Changes to a minibinder against a Labilibaculum cupin

The target was a cupin from Labilibaculum.

Target sequence: MGDLKLMQEYAHKGEGFSPLYISGEWQVAQINYAPNQAIGSITSIDIHFKTDELFVLLKGTAILIAAIRNDGKVLSFETTLMKQGVVYNIPKMVWHNIALEPTAEVLIFEDKNSHLGEYEIVDLSLEEQKSLTQQLKKTIFDNTQIGATK

Starting binder sequence: MRITADLTPLSADDQSRARLLARAAFLDDDIDEIELTLKTNADGDGPGKYTFKGRLFGGRFRFDFEYKNIPVSEARAALESAHRELQRRRRQ

A model of the two together, with the target as the first chain:
């Protein structure tokens, strides 16, 4: 039968989001730092109607953002400073985004068609952006300690 | 916001933490650039004490801070103190 590749490799070295692998019922994508995903630069949130999204931090620093939204308004934000190697799930129908430090790289696992699938993006009002900023500051200060042993 | 830093006395992990804390401290202050420096004291007084300096730039606004002879564990408190001083000066 000609050449058979038993192992295949995928990587994303540029800025921003790129699909890496799409097969069967799922896909793997990677989001790297870009200015529009910087901490302090988040002006929108998105929702996927039919798929969970799994996030894994590969390197650097990233903050996963979830929101409760009702009647066109964000009621609250929840933010998590990601730990490397931990799998974080954003269930379907949950408003979310991710904020990145420079050099951050994050893997994303989801339905095979989610980059083409059903989702919605909404802009945050200036008041909602201020609320998100305060939540991001709180999460960083609560979870970041210089000079700690382990 | 862009952060440039010379934090050589710190581990790589602590350098990343320091940059993250500085970003958080000034995140809502319309700052475009932060320059950070952590140096050993010139006269070598006591191990684990440093001079911590920062320069902040936002449009035409400039703000500098310096804290001498502090342990690295006080860096967060120093950033918070610098942030309060920045806010005080902006109200004037």
């Amino acid at each position: 039968m000609g050449d058979l590749k038993l192992m295949q490799e995928y990587a994303h070295k540029g800025e921003g989001f790129s699909p890496l692998y799409i097969s069967g019922e799922w896909q793997v994508a990677q989001i790297n730092y870009a200015p529009n995903q910087a901490i302090g630069s988040i002006t929108s949130i998105d929702i996927h109607f039919k798929t969970d999204e799994l996030f894994v931090l590969l390197k650097g620093t990233a903050i996963l953002i979830a929101a409760i939204r009702n009647d066109g308004k964000v009621l609250s934000f929840e933010t998590t400073l990601m730990k490397q190697g931990v799998v974080y799930n954003i269930p379907k129908m949950v408003w979310h985004n991710i904020a990145l430090e420079p050099t951050a790289e994050v893997l994303i696992f989801e339905d095979k068609n989610s980059h083409l699938g059903e989702y919605e993006i909404v802009d945050l009002s200036l008041e909602e952006q201020k609320s998100l900023t305060q939540q991001l500051k709180k999460t960083i200060f609560d979870n970041t300690q210089i000079g700690a042993t382990k | 916001m862009r952060i440039t830093a010379d934090l050589t006395p710190l581990s790589a992990d602590d350098q990343s933490r320091a940059r993250l804390l500085a970003r958080a401290a000034f995140l809502d202050d319309d700052i475009d650039e932060i320059e950070l420096t952590l140096k050993t004291n010139a006269d070598g007084d006591g191990p684990g004490k440093y001079t911590f300096k920062g320069r902040l730039f936002g449009g035409r606004f400039r703000f500098d801070f310096e804290y001498k002879n502090i342990p690295v564990s006080e860096a967060r408190a120093a950033l918070e103190s610098a942030h309060r001083e920045l806010q005080r000066r902006r109200r004037q």

All structures and binding outcomes here are computed predictions, with no affinity measurements behind them.

1. The first mutant carried the binder changes R19A, R23L and N69A. In helix 1, R23 had packed against target I39 and E101 and formed a salt bridge with the latter. R19 had only grazed that glutamate, and N69, in strand 4, had no lasting contact. Predicted binding was greatly reduced relative to the starting design, which remained the running best. No reliable complex emerged, possibly because removing both arginines left the target's carboxylate without a positive partner.

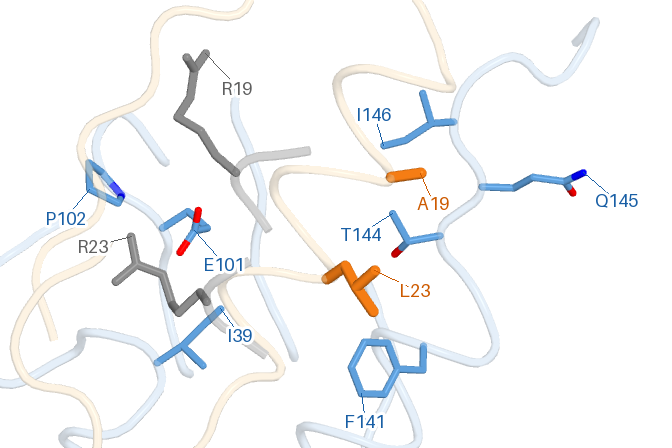
R23L and R19A, overlaid on the earlier pose near target I39 and E101, with old side chains in gray, new ones in orange and target residues in blue. These views use one predicted model apiece and draw its polar contacts as dashes; only those that persist from model to model count as bonds in the text.

2. A75L and H83Y altered helix 2, where A75 had brushed target I146 and H83 had brushed target K137. Predicted binding was essentially unchanged, and the pair was not kept. L75 packed against target I146, but binder V72 stopped doing so, and Y83 stayed marginal. One hydrophobic contact may simply have replaced another.

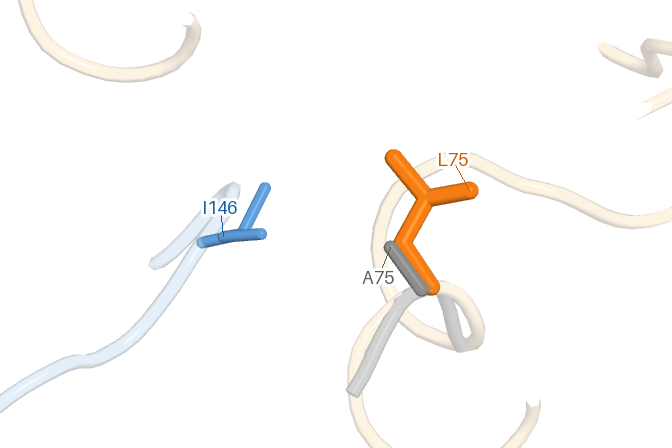
A75L beside target I146.

3. A25R, L27I and D28N covered the end of helix 1 and the following loop. A25 had lightly touched target K137 and F141, while L27 had rested on target I39, G40, T133 and K137. D28 had made a hydrogen bond to target Q134 and a salt bridge with K137. The mutant was predicted to bind far more weakly and was dropped. Its placement was uncertain, but removing an acid and adding an arginine beside the target's lysine probably made the local charges less compatible.

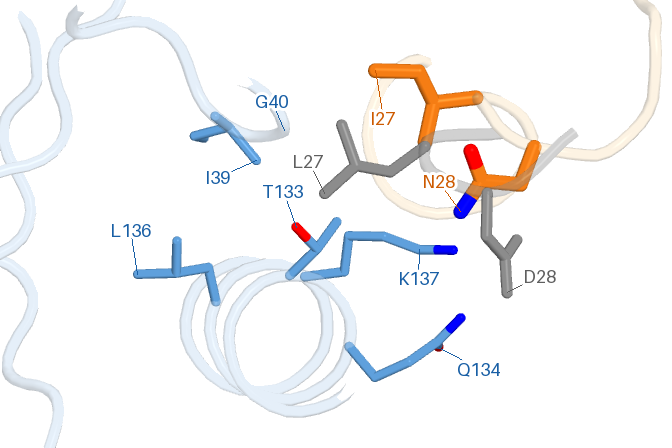
L27I and D28N with target I39, G40, T133, Q134 and K137.

4. V72A and E80K both lay in helix 2. V72 had packed against target I146, whereas E80 had made no persistent contact. Predicted binding was improved, and this mutant became the running best. A72 barely reached target I146, while K80 now lay against target F141. A lysine's long aliphatic stem suits an aromatic surface and may have supplied the gain, although neither change was tested alone.

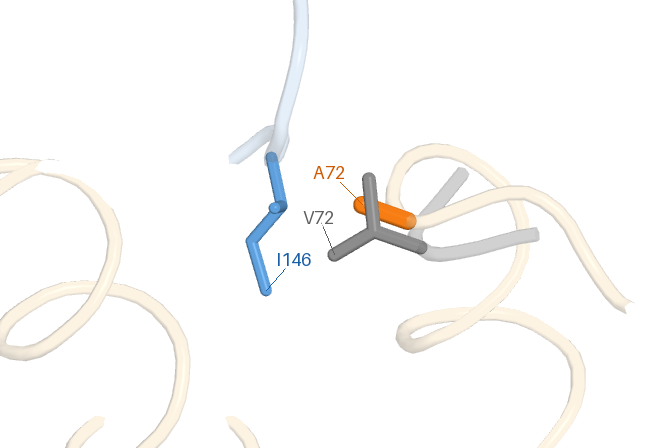
V72A next to target I146.

5. D14E and L20V followed in helix 1. D14 had packed against target I146 and hydrogen-bonded to the backbone of G147, and L20 had sat against target T61, E101 and I140. Predicted binding was much weaker than for the running best, which was retained. V20 kept the same partners, and E14 kept the hydrogen bond but not the packing. Binder R17 gained a bond to the target Q145 backbone, R23 shifted its packing from target I39 and E101 to P102, and L27 left target T133. The altered side-chain lengths may have reseated the helix.

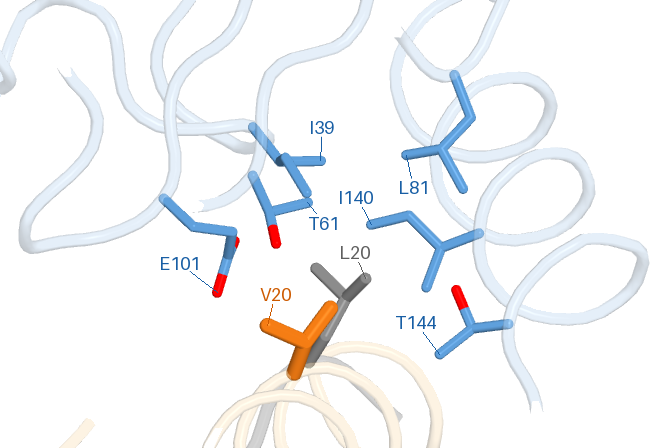
L20V among target T61, E101 and I140.

6. The next mutant combined D14A, L20H and A72V. D14 had engaged target I146 and G147, L20 had covered target T61, E101 and I140, and A72 had skimmed target I146. The combination was predicted to be very harmful and was discarded. No dependable pose was found. Since valine at 72 had been tolerated in the starting design, the likelier causes were the lost aspartate hydrogen bond and a polar histidine in a partly hydrophobic site.

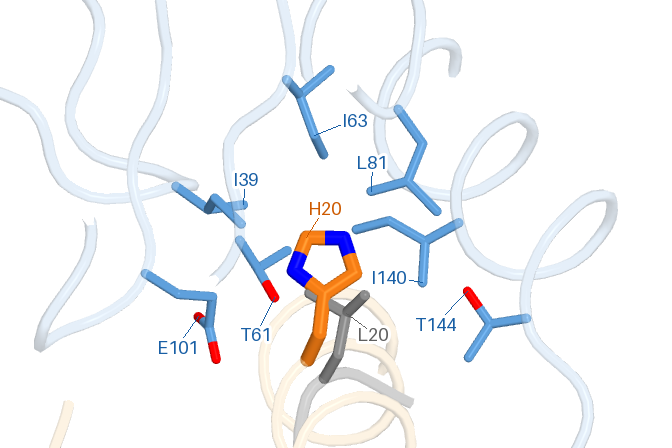
L20H, superimposed on the earlier pose, with target T61, E101 and I140.

7. D14V was combined with A72I and H83E. D14 had bonded to the target G147 backbone and packed on I146, while A72 and H83 had only grazed target I146 and K137, respectively. Predicted binding was reduced, so the running best stood. V14 and I72 both packed against target I146, E83 made no stable contact, and binder R17 bonded to the target Q145 backbone. Valine's side chain cannot form hydrogen bonds, and the added packing may not have offset the lost bond to target G147.

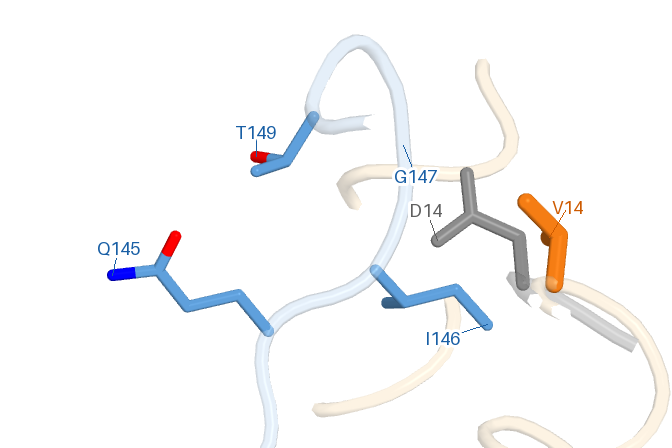
D14V near target I146 and G147.

8. L20I, L21S and R23N fell in the middle of helix 1. L20 had contacted target T61, E101 and I140, L21 had packed against target F141, T144 and I146, and R23 had touched target I39 and paired with E101. Predicted binding fell sharply, and the changes were rejected. The complex could not be modelled with confidence. Serine would cover little of the hydrophobic patch and asparagine could not sustain the salt bridge, so either might have contributed.

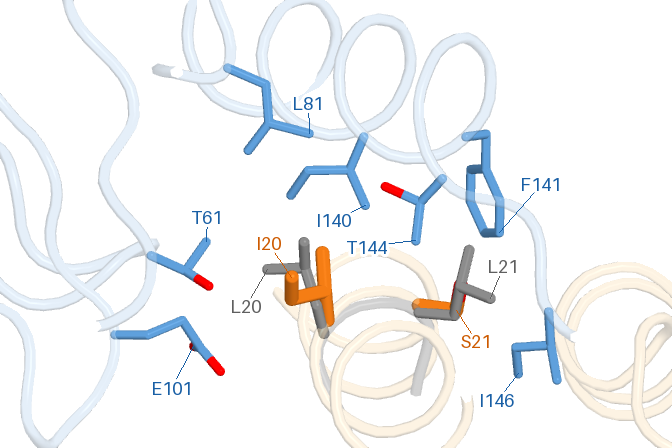
L20I and L21S, laid onto the earlier pose, with target T61, I140, F141, T144 and I146.

9. R23M and A24W replaced the arginine that had met target I39 and E101 and the alanine that had nestled against target I140 and F141. This mutant was predicted to bind much more weakly and was not pursued. It had no trustworthy pose. Methionine lacks the charge to pair with glutamate, and tryptophan was probably too large for a space that a methyl group had occupied.

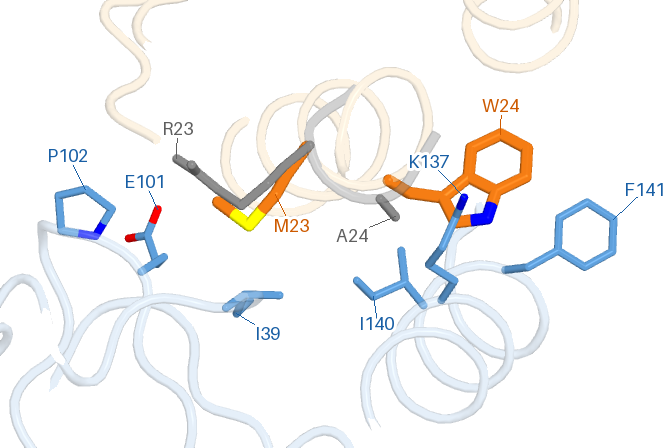
A24W and R23M with target I39, E101, I140 and F141.

10. L21V and A24S changed two residues that had shared target F141, with L21 also touching target T144 and I146, and A24 target I140. The pair was predicted to be strongly harmful, leaving the running best in place. Both new residues lost target F141 while keeping their other partners. Binder A75 gained packing on target I146, but R23 no longer packed on target I39 or E101, nor L27 on T133. Uncovering the aromatic ring plausibly loosened the helix along its length.

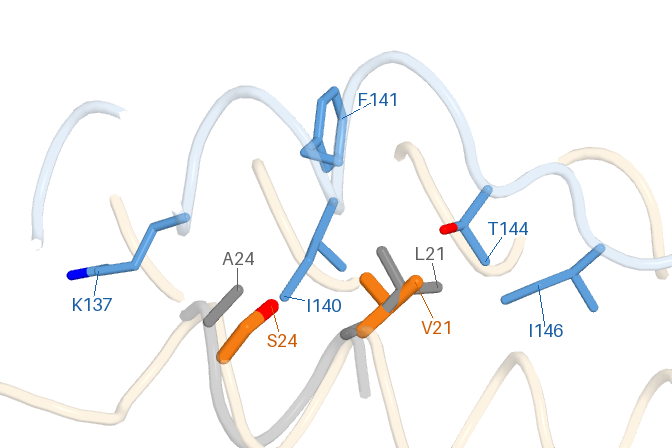
L21V and A24S around target F141, with I140, T144 and I146.

11. A72I and A75L enlarged two helix 2 alanines that had scarcely reached target I146. The changes were predicted to be harmless but brought no clear gain, and were not adopted. Both new side chains packed against target I146. That residue was already covered by binder D14 and L21, which may explain why further burial added little.

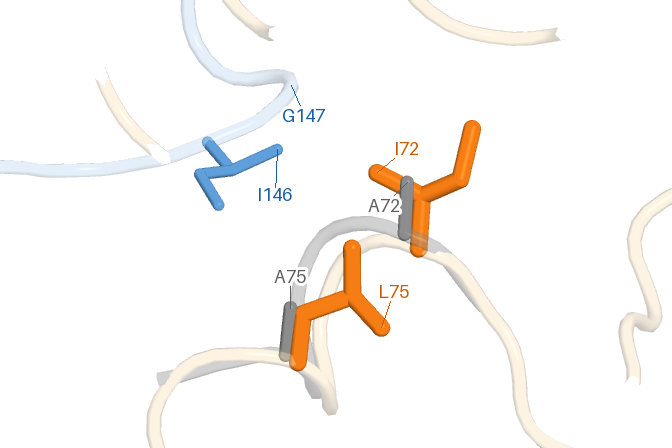
A72I and A75L near target I146 and G147.

12. A18M, L20F and R76N spanned both helices. A18 had brushed target I146, and L20 had packed against target T61, E101 and I140. R76 had lain on target F141 and hydrogen-bonded to Q145 and the backbones of F141 and T144. Predicted binding was far weaker, and the mutant was set aside. M18 packed on target I146, F20 additionally reached target I39 and I63, and binder S16 engaged target G60 and T61. However, N76 kept only the bond to target T144, R23 lost its packing and salt bridge with target E101, and A24 left target I140. The phenyl ring may have displaced helix 1, while asparagine was probably too short to replace arginine.

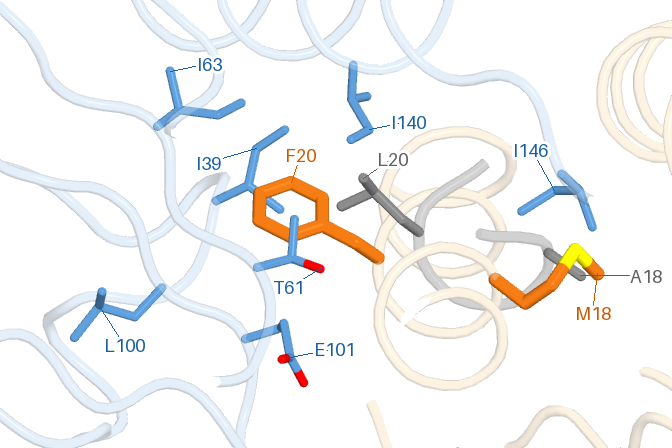
L20F and A18M with target I39, T61, I63, E101, I140 and I146.

13. In the mutant bearing D14A, R23D and A72M, the original D14 had held target I146 and G147, R23 had met target I39 and E101, and A72 had just touched target I146. A large reduction in binding was predicted, and the running best was kept. No convincing arrangement was obtained. Aspartate at 23 would be expected to repel target E101, compounding the loss of the hydrogen bond at 14.

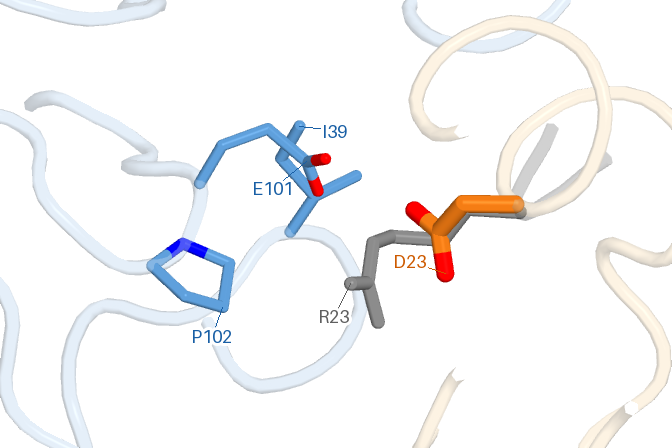
R23D, placed on the earlier pose, beside target I39, E101 and P102.

14. R17A, L20Y and A75M came next. R17 had packed against target T144, L20 against target T61, E101 and I140, and A75 had grazed target I146. Predicted binding was greatly reduced, and none was carried forward. The binder's position was unresolved. As position 75 had accepted leucine, suspicion fell on the shortened residue 17 and on a tyrosine that may have crowded the site at 20.

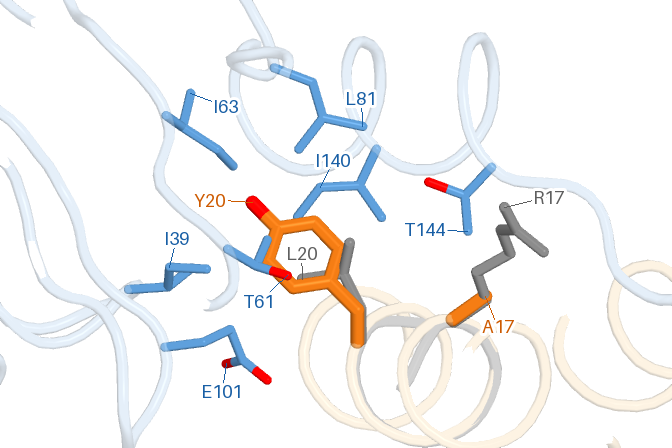
L20Y and R17A, mapped onto the earlier pose, with target T61, E101, I140 and T144.

15. D29A, R76K and R91A were made together. Neither D29, in the loop, nor R91, in helix 2, had made a lasting contact. R76 had packed on target F141 and bonded to Q145 and the F141 and T144 backbones. The mutant was predicted to bind more tightly and became the running best. K76 preserved those interactions and added packing on target Q145, while the backbones of binder A24 and A25 gained hydrogen bonds to target K137. The slimmer lysine may have allowed a closer fit, although indirect effects of A29 and A91, both without steady contacts, could not be excluded.

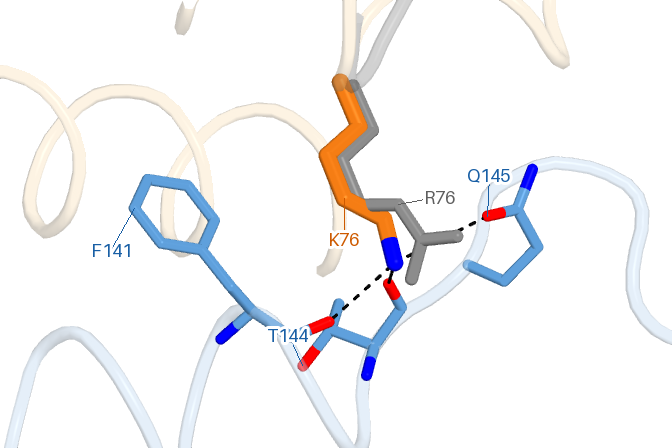
R76K with target F141, T144 and Q145.

This last mutant was the best overall, with stronger predicted binding than the starting design and a confidently modelled interface. It carried D29A, V72A, R76K, E80K and R91A.

Final binder sequence: MRITADLTPLSADDQSRARLLARAAFLDADIDEIELTLKTNADGDGPGKYTFKGRLFGGRFRFDFEYKNIPASEAKAALKSAHRELQRRRAQ

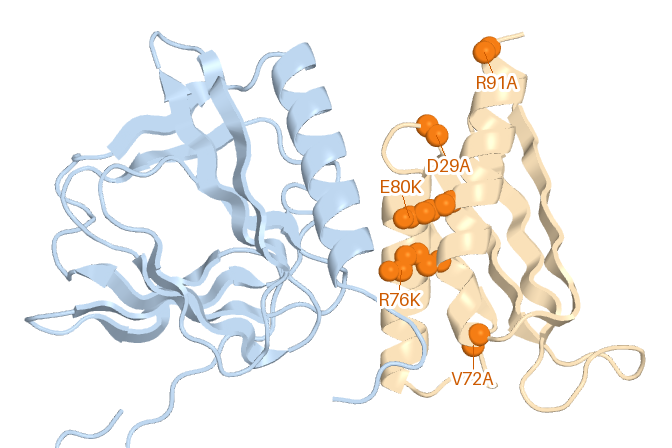
The final complex, with the target in pale blue, the binder in pale orange and side chains that differ from the start as orange spheres.

The predictions favored a closely fitted nonpolar face on helix 1: leucine at 20 against target T61, E101 and I140, leucine at 21 against target F141, T144 and I146, and a small alanine at 24 against target I140 and F141. In the loop, L27 extended this surface to target I39 and T133. Around it, they favored aspartate at 14 for the target G147 backbone, arginine at 17 along target T144, arginine at 23 for target E101, and aspartate at 28 for target Q134 and K137. On helix 2, long basic side chains at 76 and 80 suited target F141, with lysine at 76 also bonding to target T144 and Q145.

The changes to avoid, judging by predicted binding, were aromatic or beta-branched residues at 20, shorter ones at 21, bulky or polar ones at 24, a short one at 76, and loss of the charged side chains at 14, 23 or 28. Extra hydrophobic bulk at 72 and 75 offered no predicted benefit. Because every mutant combined changes, these preferences remain inferences from groups of substitutions.